The target is a type II toxin-antitoxin system RelE/ParE family toxin from Bacteroidota.

Target sequence: MKVKIHPKALATIDAISDFVESKNTKGSGRRYAMRFKATILKLAIPNIDYPVCHHPTLAQFKYSCSHFNDWVIVFKVNQNKELVVYEIIHASLLG

Starting antibody Fv, with the heavy and light chains each numbered sequentially: VH: EVQLVQSGAEVKKPGSSVKVSCKASGGSFSSYAISWVRQAPGQGLEWMGGILVISGSTNYAQKFQGRVTITADESTSTAYMELSSLRSEDTAVYYCARQDLTKSTYESWGQGTLVTVSS VL: NFMLTQPHSVSESPGKTVTISCTRSSGSIRSSYLYWYQQRPGSAPTTVIYRYDKRFSGVPDRFSGSIDSSSNSASLTISGLKTEDEADYYCQSFDSSLSSNVFGGGTKLTVL

In silico complex, binder last:
């Protein structure tokens, strides 16, 4: 199954990784981004029905949610059987 | 503050179509949805449908399924609602409203667009 | 699917307290969040209460929301009524069975 990350979600991962780098050792941001993207790639499981998010608006549009640390990964499988990550949102903002 | 500015009032004949625009300004790093709500003269609010802008995913009220098309252009921050096969009972003020994903409420509303359908 | 029923109108004097009800016809009021909107004459609606009882930004704390599971209803309470509170008030929830947003019929508040 092909995995795509929307440019907005990529920019968010990069921003998070820059913050991690600024607060930690050299190379920490790059390692954090690599783990984040690896977690996203592991979401692509063939022939699975992903549960809809509990968040009302995400549920209304049939989006699925997963997590990396305190970050929520918002994704959907499109009609071409591609997993697309659209947003990365801090869990505290979703309440 | 997020502001929504809609296109101007329109007068239409029965059987025609109308397309209303809704331009958003302001925002954050989070995604948003644009919903369309109409209000006939002297009546209450009626939800028509919405679009999640980042993905283009739509959700329509059953009453309008087949007559309404909601689209968005992320590059211009503009949503559109097109209603076809217009009837006199479609005379209403049409509002767009922006829904932030975190609170799930309509955080801002457009000024409304009066659409009058008369023969 | 469900309907949200509101009284058609309520009135009260300045400085007093008014409560506007919103009753859900089927399924629990707790099944989906409930929201309140104010619409002054000639204006677009604005959000007052989100997620049952949380005030939207800029809304005075004399506005409050609550729910009562035993009557399957939500309430908007406005204390210290002012003449600028004269408006139409709508409740709203999401119906997952129809994938639709449901509005109540609206309540006209008159401040006399």
């Amino acid at each position: 199954m092909k995995v795509k990350i929307h440019p907005k979600a990529l920019a968010t991962i990069d921003a998070i990784s820059d913050f991690v780098e600024s607060k930690n050792t050299k190379g920490s941001g790059r390692r954090y981004a690599m783990r984040f993207k690896a977690t996203i790639l592991k979401l692509a499981i063939p022939n699975i029905d992903y549960p809809v998010c509990h968040h009302p608006t995400l549920a209304q549009f049939k989006y699925s949610c997963s997590h990396f640390n305190d970050w929520v990964i918002v994704f959907k499988v499109n009609q071409n059987k591609e997993l697309v990550v659209y947003e990365i949102i801090h869990a505290s903002l979703l309440g | 503050e997020v502001q929504l500015v809609q296109s101007g009032a329109e007068v239409k004949k029965p059987g025609s179509s109308v397309k209303v625009s809704c331009k958003a300004s302001g925002g954050s790093f989070s995604s948003y949805a644009i919903s369309w709500v109409r209000q006939a003269p002297g009546q209450g609010l009626e939800w028509m449908g919405g679009i999640l802008v980042i993905s283009g995913s739509t959700n329509y009220a059953q009453k309008f399924q087949g007559r309404v098309t909601i689209t968005a252009d992320e590059s211009t921050s503009t949503a559109y609602m097109e209603l076809s096969s217009l009837r006199s009972e479609d005379t209403a003020v049409y509002y767009c409203a922006r829904q932030d994903l975190t609170k799930s409420t309509y955080e801002s509303w457009g000024q409304g667009t009066l659409v009058t359908v008369s023969s | 699917n469900f309907m949200l029923t509101q009284p058609h109108s309520v009135s009260e004097s300045p400085g007093k307290t008014v409560t506007i009800s919103c009753t859900r016809s089927s399924g629990s009021i707790r099944s989906s969040y409930l929201y309140w909107y104010q619409q002054r004459p000639g204006s677009a609606p604005t959000t007052v209460i989100y997620r049952y009882d949380k005030r939207f930004s800029g809304v005075p704390d004399r506005f409050s929301g609550s729910i009562d599971s035993s009557s399957n209803s939500a309430s908007l309470t406005i204390s210290g009524l002012k003449t600028e509170d004269e408006a139409d008030y709508y409740c709203q929830s999401f119906d997952s069975s129809l994938s639709s947003n449901v509005f109540g019929g609206g309540t006209k508040l008159t401040v006399l």

Every structure here is a prediction, and every binding outcome is inferred from those structures rather than measured.

## Design 1: light 94

Let's begin in CDR-L3 with light p.Phe94Met. The starting antibody has no reliable modelled position on the target, so we can't say what the phenylalanine touches. The calculation is essentially indifferent, and the start remains the running best. The methionine rests against target Gln60, a contact that brings no evident advantage.

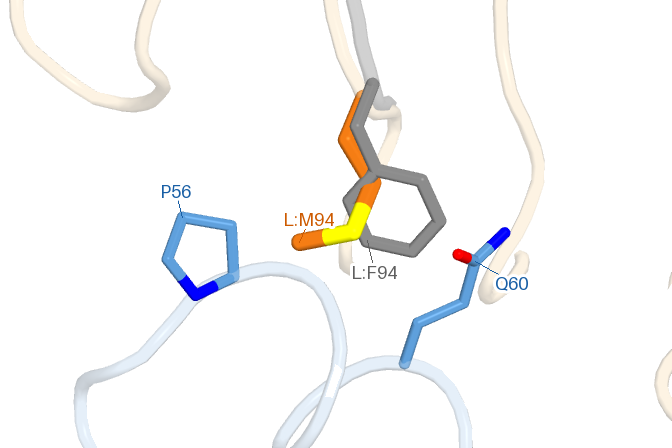
Light p.Phe94Met is shown with the old side chain in gray, the new one in orange, and target Pro56 and Gln60 in blue. The close-ups each come from a single predicted structure, whose polar contacts are dashed; the text follows the consensus of the predictions, so the two can differ.

## Design 2: heavy 99

Next, heavy p.Gln99Glu turns an amide in CDR-H3 into an acid, again with no dependable starting contacts to guide us. The mutation is predicted to impair binding, so we leave it behind. This variant can't be placed reliably either, and no contacts explain the result.

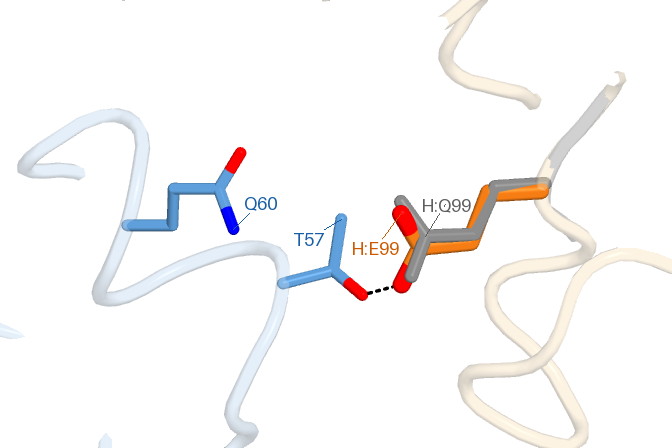
Heavy p.Gln99Glu appears with target Thr57 and Gln60.

## Design 3: heavy 52

In CDR-H2, heavy p.Leu52Met replaces a branched side chain, whose partners are also uncertain, with an unbranched one. The modelled interaction gets much stronger, and this becomes the running best. We now have a well-defined complex, with the methionine against target Phe61 and Tyr63. Its flexibility and polarizable sulfur probably suit those aromatic rings better than leucine's forked shape does.

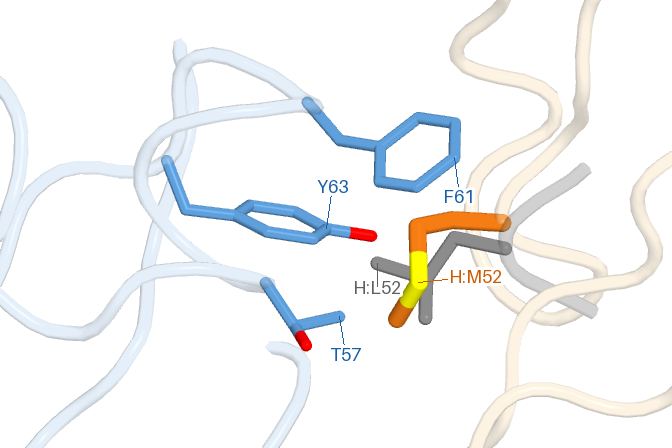
Heavy p.Leu52Met is drawn with target Thr57, Phe61 and Tyr63.

## Design 4: light 99

Carrying heavy Met52 forward, we come to light p.Ser99Trp in CDR-L3, where the serine only grazes target Gln60 and Lys62. The calculation disfavors it, and the serine stays. Tryptophan does lie against target Ala59, Gln60 and Lys62, but a large ring may be a poor match for this mostly polar patch.

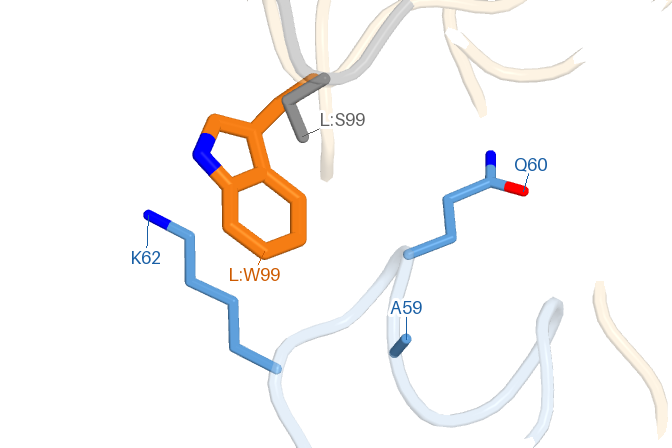
Light p.Ser99Trp is shown with target Ala59, Gln60 and Lys62.

## Design 5: heavy 55

Now consider heavy p.Ser55Leu. This CDR-H2 serine hydrogen-bonds to target Tyr63 and nestles against both that ring and target Tyr86. Predicted binding falls sharply, so the mutation is dropped. The antibody no longer has a dependable placement, perhaps because leucine adds bulk and can't supply the side-chain hydrogen bond.

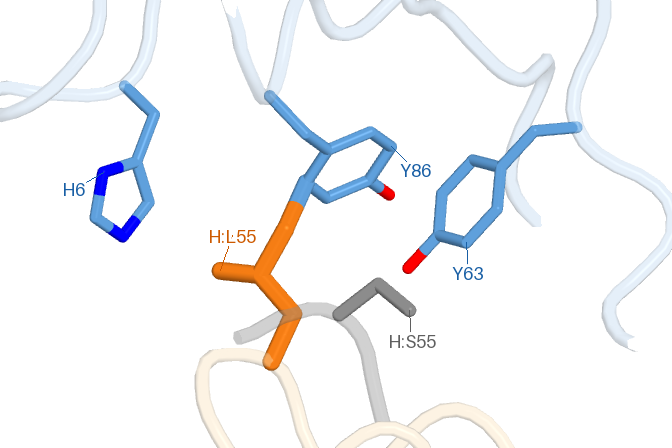
Heavy p.Ser55Leu appears with target His6, Tyr63 and Tyr86.

## Design 6: heavy 58 and 59

Two CDR-H2 mutations arrive together, heavy p.Thr58Leu and heavy p.Asn59Tyr. The threonine just brushes target Phe61, while the asparagine sits against it. The pair is strongly disfavored, and neither is kept. With no reliable complex to inspect, we might suspect crowding near target Phe61, but we can't blame either mutation individually.

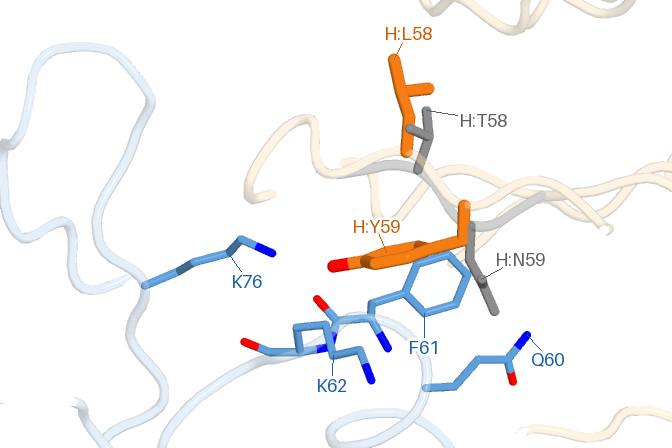
Heavy p.Thr58Leu and p.Asn59Tyr are laid onto the earlier design's pose, with target Gln60, Phe61, Lys62 and Lys76.

## Design 7: heavy 57

In the same loop, heavy p.Ser57Met replaces a serine that hydrogen-bonds to target Lys76. The modelled interaction gets much weaker, and we keep the serine. Methionine still touches the lysine, but without the hydrogen bond. That charged amino group probably prefers an oxygen partner, and a new bond from light Ser99 to target Lys62 doesn't compensate.

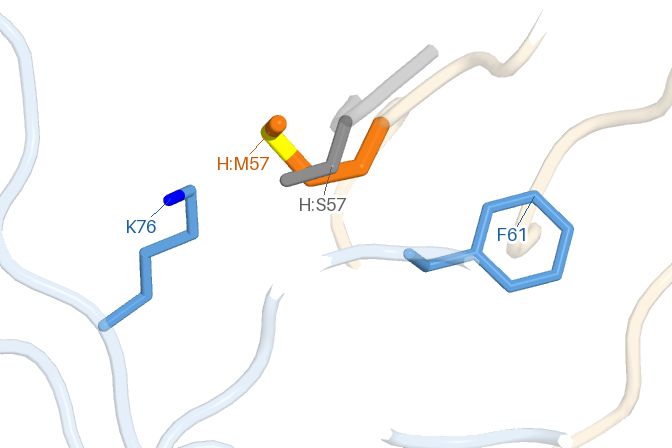
Heavy p.Ser57Met is drawn with target Phe61 and Lys76.

## Design 8: heavy 104

What about heavy p.Ser104Arg in CDR-H3? The serine lies against target Pro56 and hydrogen-bonds to target Thr57. Arginine is predicted to impair binding severely, so it is set aside. It contacts and hydrogen-bonds to target His55 instead, while the backbone of heavy Thr102 loses its bond to that histidine. The likely trouble is a long, charged side chain at a spot suited to a small one.

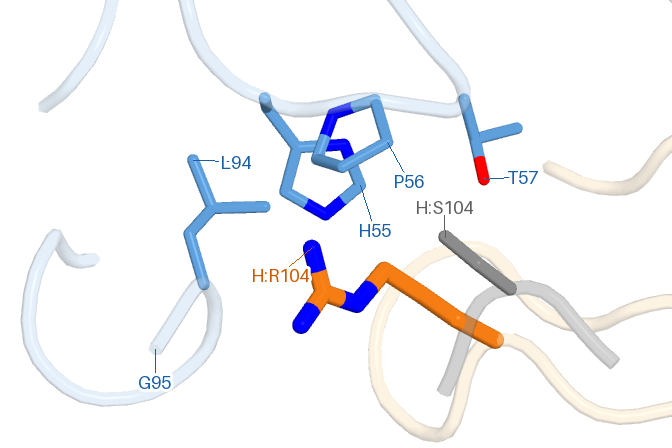
Heavy p.Ser104Arg is shown with target His55, Pro56, Thr57, Leu94 and Gly95.

## Design 9: heavy 51

Heavy p.Ile51Val trims a CDR-H2 residue that hardly reaches target Phe61. Predicted binding is about the same, and the running best stands. Valine makes equally faint contact, which suggests that this side chain contributes little directly.

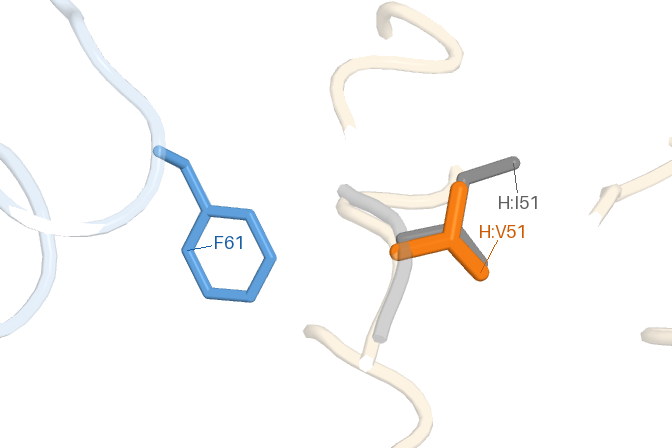
Heavy p.Ile51Val appears with target Phe61.

## Design 10: heavy 102

Back in CDR-H3, we have heavy p.Thr102Tyr. The threonine touches target Leu93, and its backbone hydrogen-bonds to target His55. The calculation shows no real preference, so threonine stays. Tyrosine spreads across target Ile89, Leu93 and Leu94, but the backbone bond is gone. Added hydrophobic contact may offset that loss, or neither may matter much.

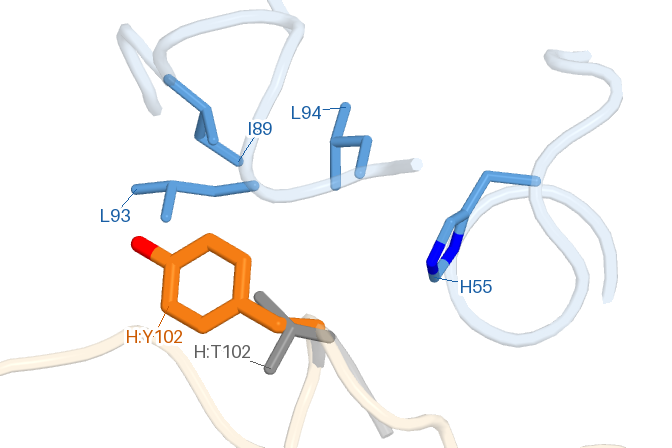
Heavy p.Thr102Tyr is drawn with target His55, Ile89, Leu93 and Leu94.

## Design 11: heavy 29

Over in CDR-H1, heavy p.Phe29Asp swaps a ring that skims target Lys8 for a small acid. The modelled interaction holds roughly steady, and the mutation isn't carried forward. You might expect a salt bridge, but what appears is a backbone hydrogen bond to the lysine, so the new charge may be doing little.

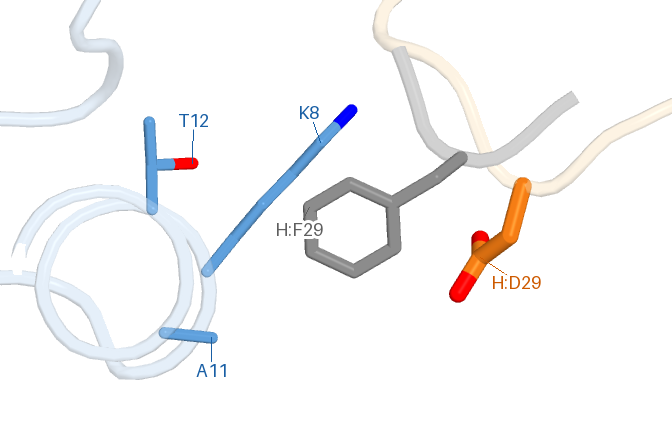
Heavy p.Phe29Asp is shown with target Lys8, Ala11 and Thr12.

## Design 12: heavy 55

Heavy p.Ser55Tyr brings us back to the serine that bonds to target Tyr63 and touches target Tyr86. The calculation strongly disfavors this mutation, leaving the running best unchanged.

Yet look at the contacts. The tyrosine meets target His6 and Tyr86, and hydrogen-bonds to target Glu87 and the Tyr86 backbone. Its neighbors change partners, though: heavy Ile54 leaves target Tyr86, and heavy Ser57 bonds to target Tyr63 instead of Lys76. The large ring seems to gain its contacts by disturbing the rest of CDR-H2.

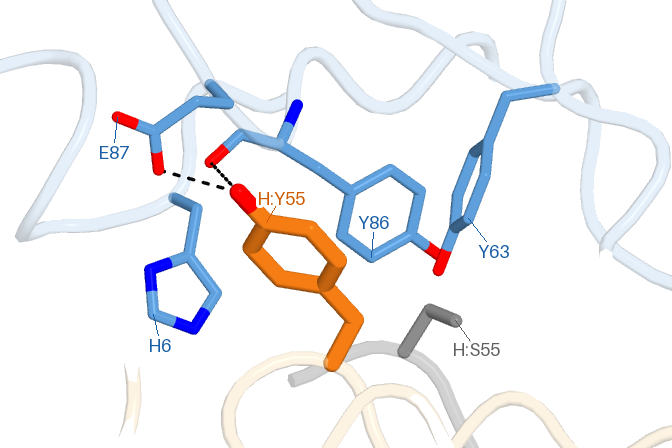
Heavy p.Ser55Tyr appears with target His6, Tyr63, Tyr86 and Glu87.

## Design 13: light 99

Light p.Ser99Pro revisits the serine at the fringe of target Gln60 and Lys62. Predicted binding hardly moves, and we stay with serine. Proline only grazes target Gln60. Taken with the tryptophan result, this suggests an edge position that accepts compact residues more readily than bulky ones.

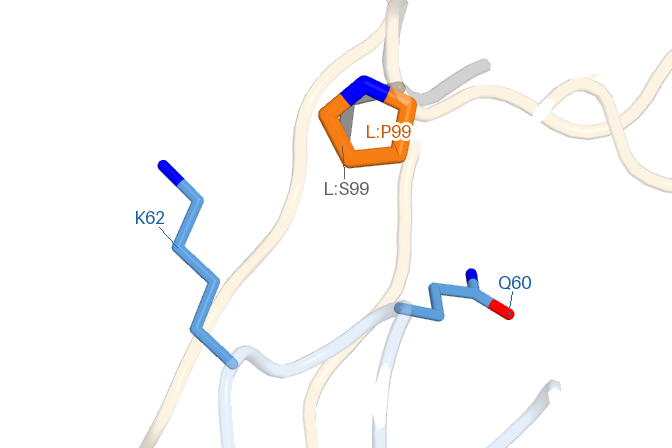
Light p.Ser99Pro is drawn with target Gln60 and Lys62.

## Design 14: heavy 52 and 99

Here heavy p.Met52Tyr comes with heavy p.Gln99Gly. The methionine sits against target Phe61 and Tyr63, and the glutamine lightly touches target Thr57, Gln60 and Phe61. Together the mutations make the modelled interaction much weaker, and both are discarded.

The tyrosine keeps the aromatic partners, reaches target Thr57 and hydrogen-bonds to target Glu87, while the glycine makes no lasting contact. New packing appears at target Leu94 and Gly95, but heavy Thr102 and Ser104 lose their bonds to target His55 and Thr57, respectively. The bigger ring, a more flexible CDR-H3, or both could be responsible.

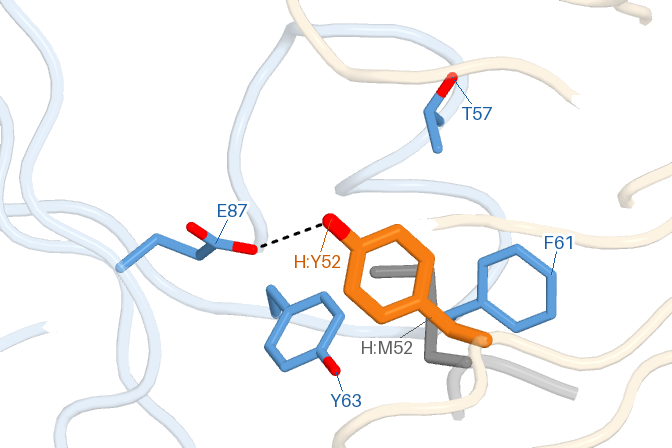
Heavy p.Met52Tyr is shown with target Thr57, Phe61, Tyr63 and Glu87.

## Design 15: heavy 31

Heavy p.Ser31Met changes a CDR-H1 serine that touches target Glu87 and bonds to it through its own backbone. The mutation is predicted to improve binding and joins the running best.

Methionine reaches target Leu58, Tyr63, Val74, Tyr86 and Glu87, plausibly filling a largely hydrophobic patch that serine is too short to cover. Elsewhere, heavy Ser30 gains a bond to target Glu87, and heavy Leu101 meets target Leu94. Some contacts go, including the bond from heavy Thr102 to target His55, which therefore looks dispensable.

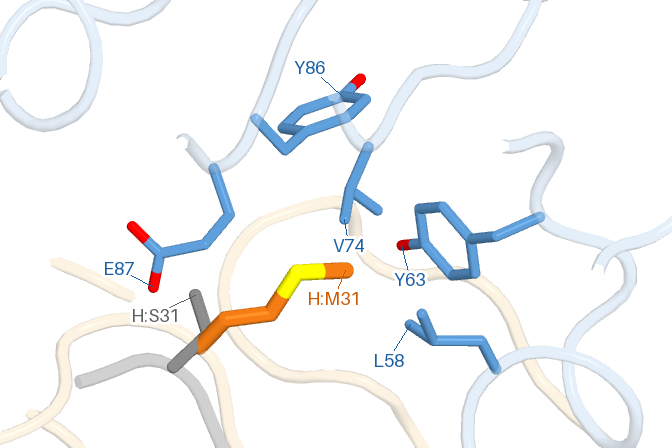
Heavy p.Ser31Met appears with target Leu58, Tyr63, Val74, Tyr86 and Glu87.

## Design 16: heavy 55 and light 96

With both methionines in place, we add heavy p.Ser55Asp and light p.Ser96Tyr. The heavy serine bonds to target Tyr63 and touches target Tyr86, while the light serine, in CDR-L3, has no consistent target partner. The calculation favors the pair, which gives us a new running best.

Aspartate keeps the hydrogen bond and sits against both target tyrosines. Light Tyr96 covers target His54, Pro56 and Ala59 and bonds to the His54 backbone, and light Phe94 also gains target Pro56 and Ala59. Heavy Met31 leaves target Leu58, and its backbone replaces heavy Ser30 in bonding to target Glu87. A preserved polar contact and a wider light-chain footprint could explain the gain, but we can't separate the two mutations' contributions.

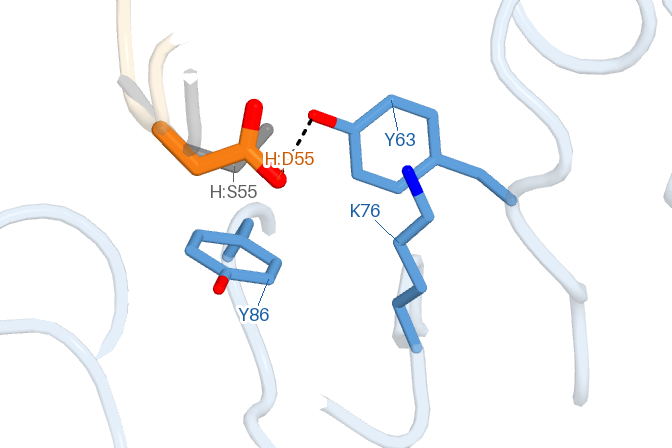
Heavy p.Ser55Asp is drawn with target Tyr63, Lys76 and Tyr86.

## What this target wants

The best design overall carries heavy p.Ser31Met, p.Leu52Met and p.Ser55Asp with light p.Ser96Tyr. Its interface is confidently modelled, and its predicted binding is far stronger than the start's.

Its sequence: VH: EVQLVQSGAEVKKPGSSVKVSCKASGGSFSMYAISWVRQAPGQGLEWMGGIMVIDGSTNYAQKFQGRVTITADESTSTAYMELSSLRSEDTAVYYCARQDLTKSTYESWGQGTLVTVSS VL: NFMLTQPHSVSESPGKTVTISCTRSSGSIRSSYLYWYQQRPGSAPTTVIYRYDKRFSGVPDRFSGSIDSSSNSASLTISGLKTEDEADYYCQSFDYSLSSNVFGGGTKLTVL

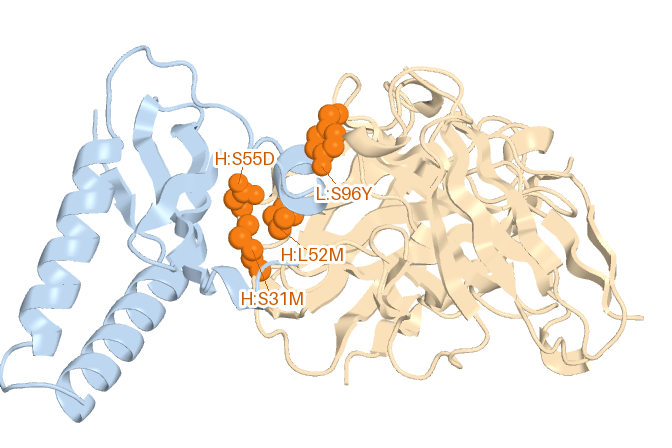
The whole final complex shows the target in pale blue, the binder in pale orange, and side chains that differ from the start as orange spheres.

So what should we take away? The predictions favor flexible hydrophobic side chains on the target's aromatic surface: heavy Met52 against target Phe61 and Tyr63, and heavy Met31 against target Tyr63, Val74 and Tyr86.

Around these, they favor short polar residues. That means serine or aspartate at heavy 55 for target Tyr63, serine at heavy 57 for target Lys76, and serine at heavy 104, which in the final model touches target Pro56 and bonds to the target's Gly95 backbone.

The favored design also has heavy Asn59 by target Gln60 and Phe61, heavy Leu101 against target Leu58 and Leu94, and aromatic rings at light 94 and 96 over target Pro56 and Ala59, though none of these is shown to help on its own.

The predictions argue against bulky replacements at heavy 55, 57 and 104 or light 99, and, in the starting antibody, an acid at heavy 99. Against this target, extra contact appears to be a poor trade when it displaces a small, well-placed polar side chain.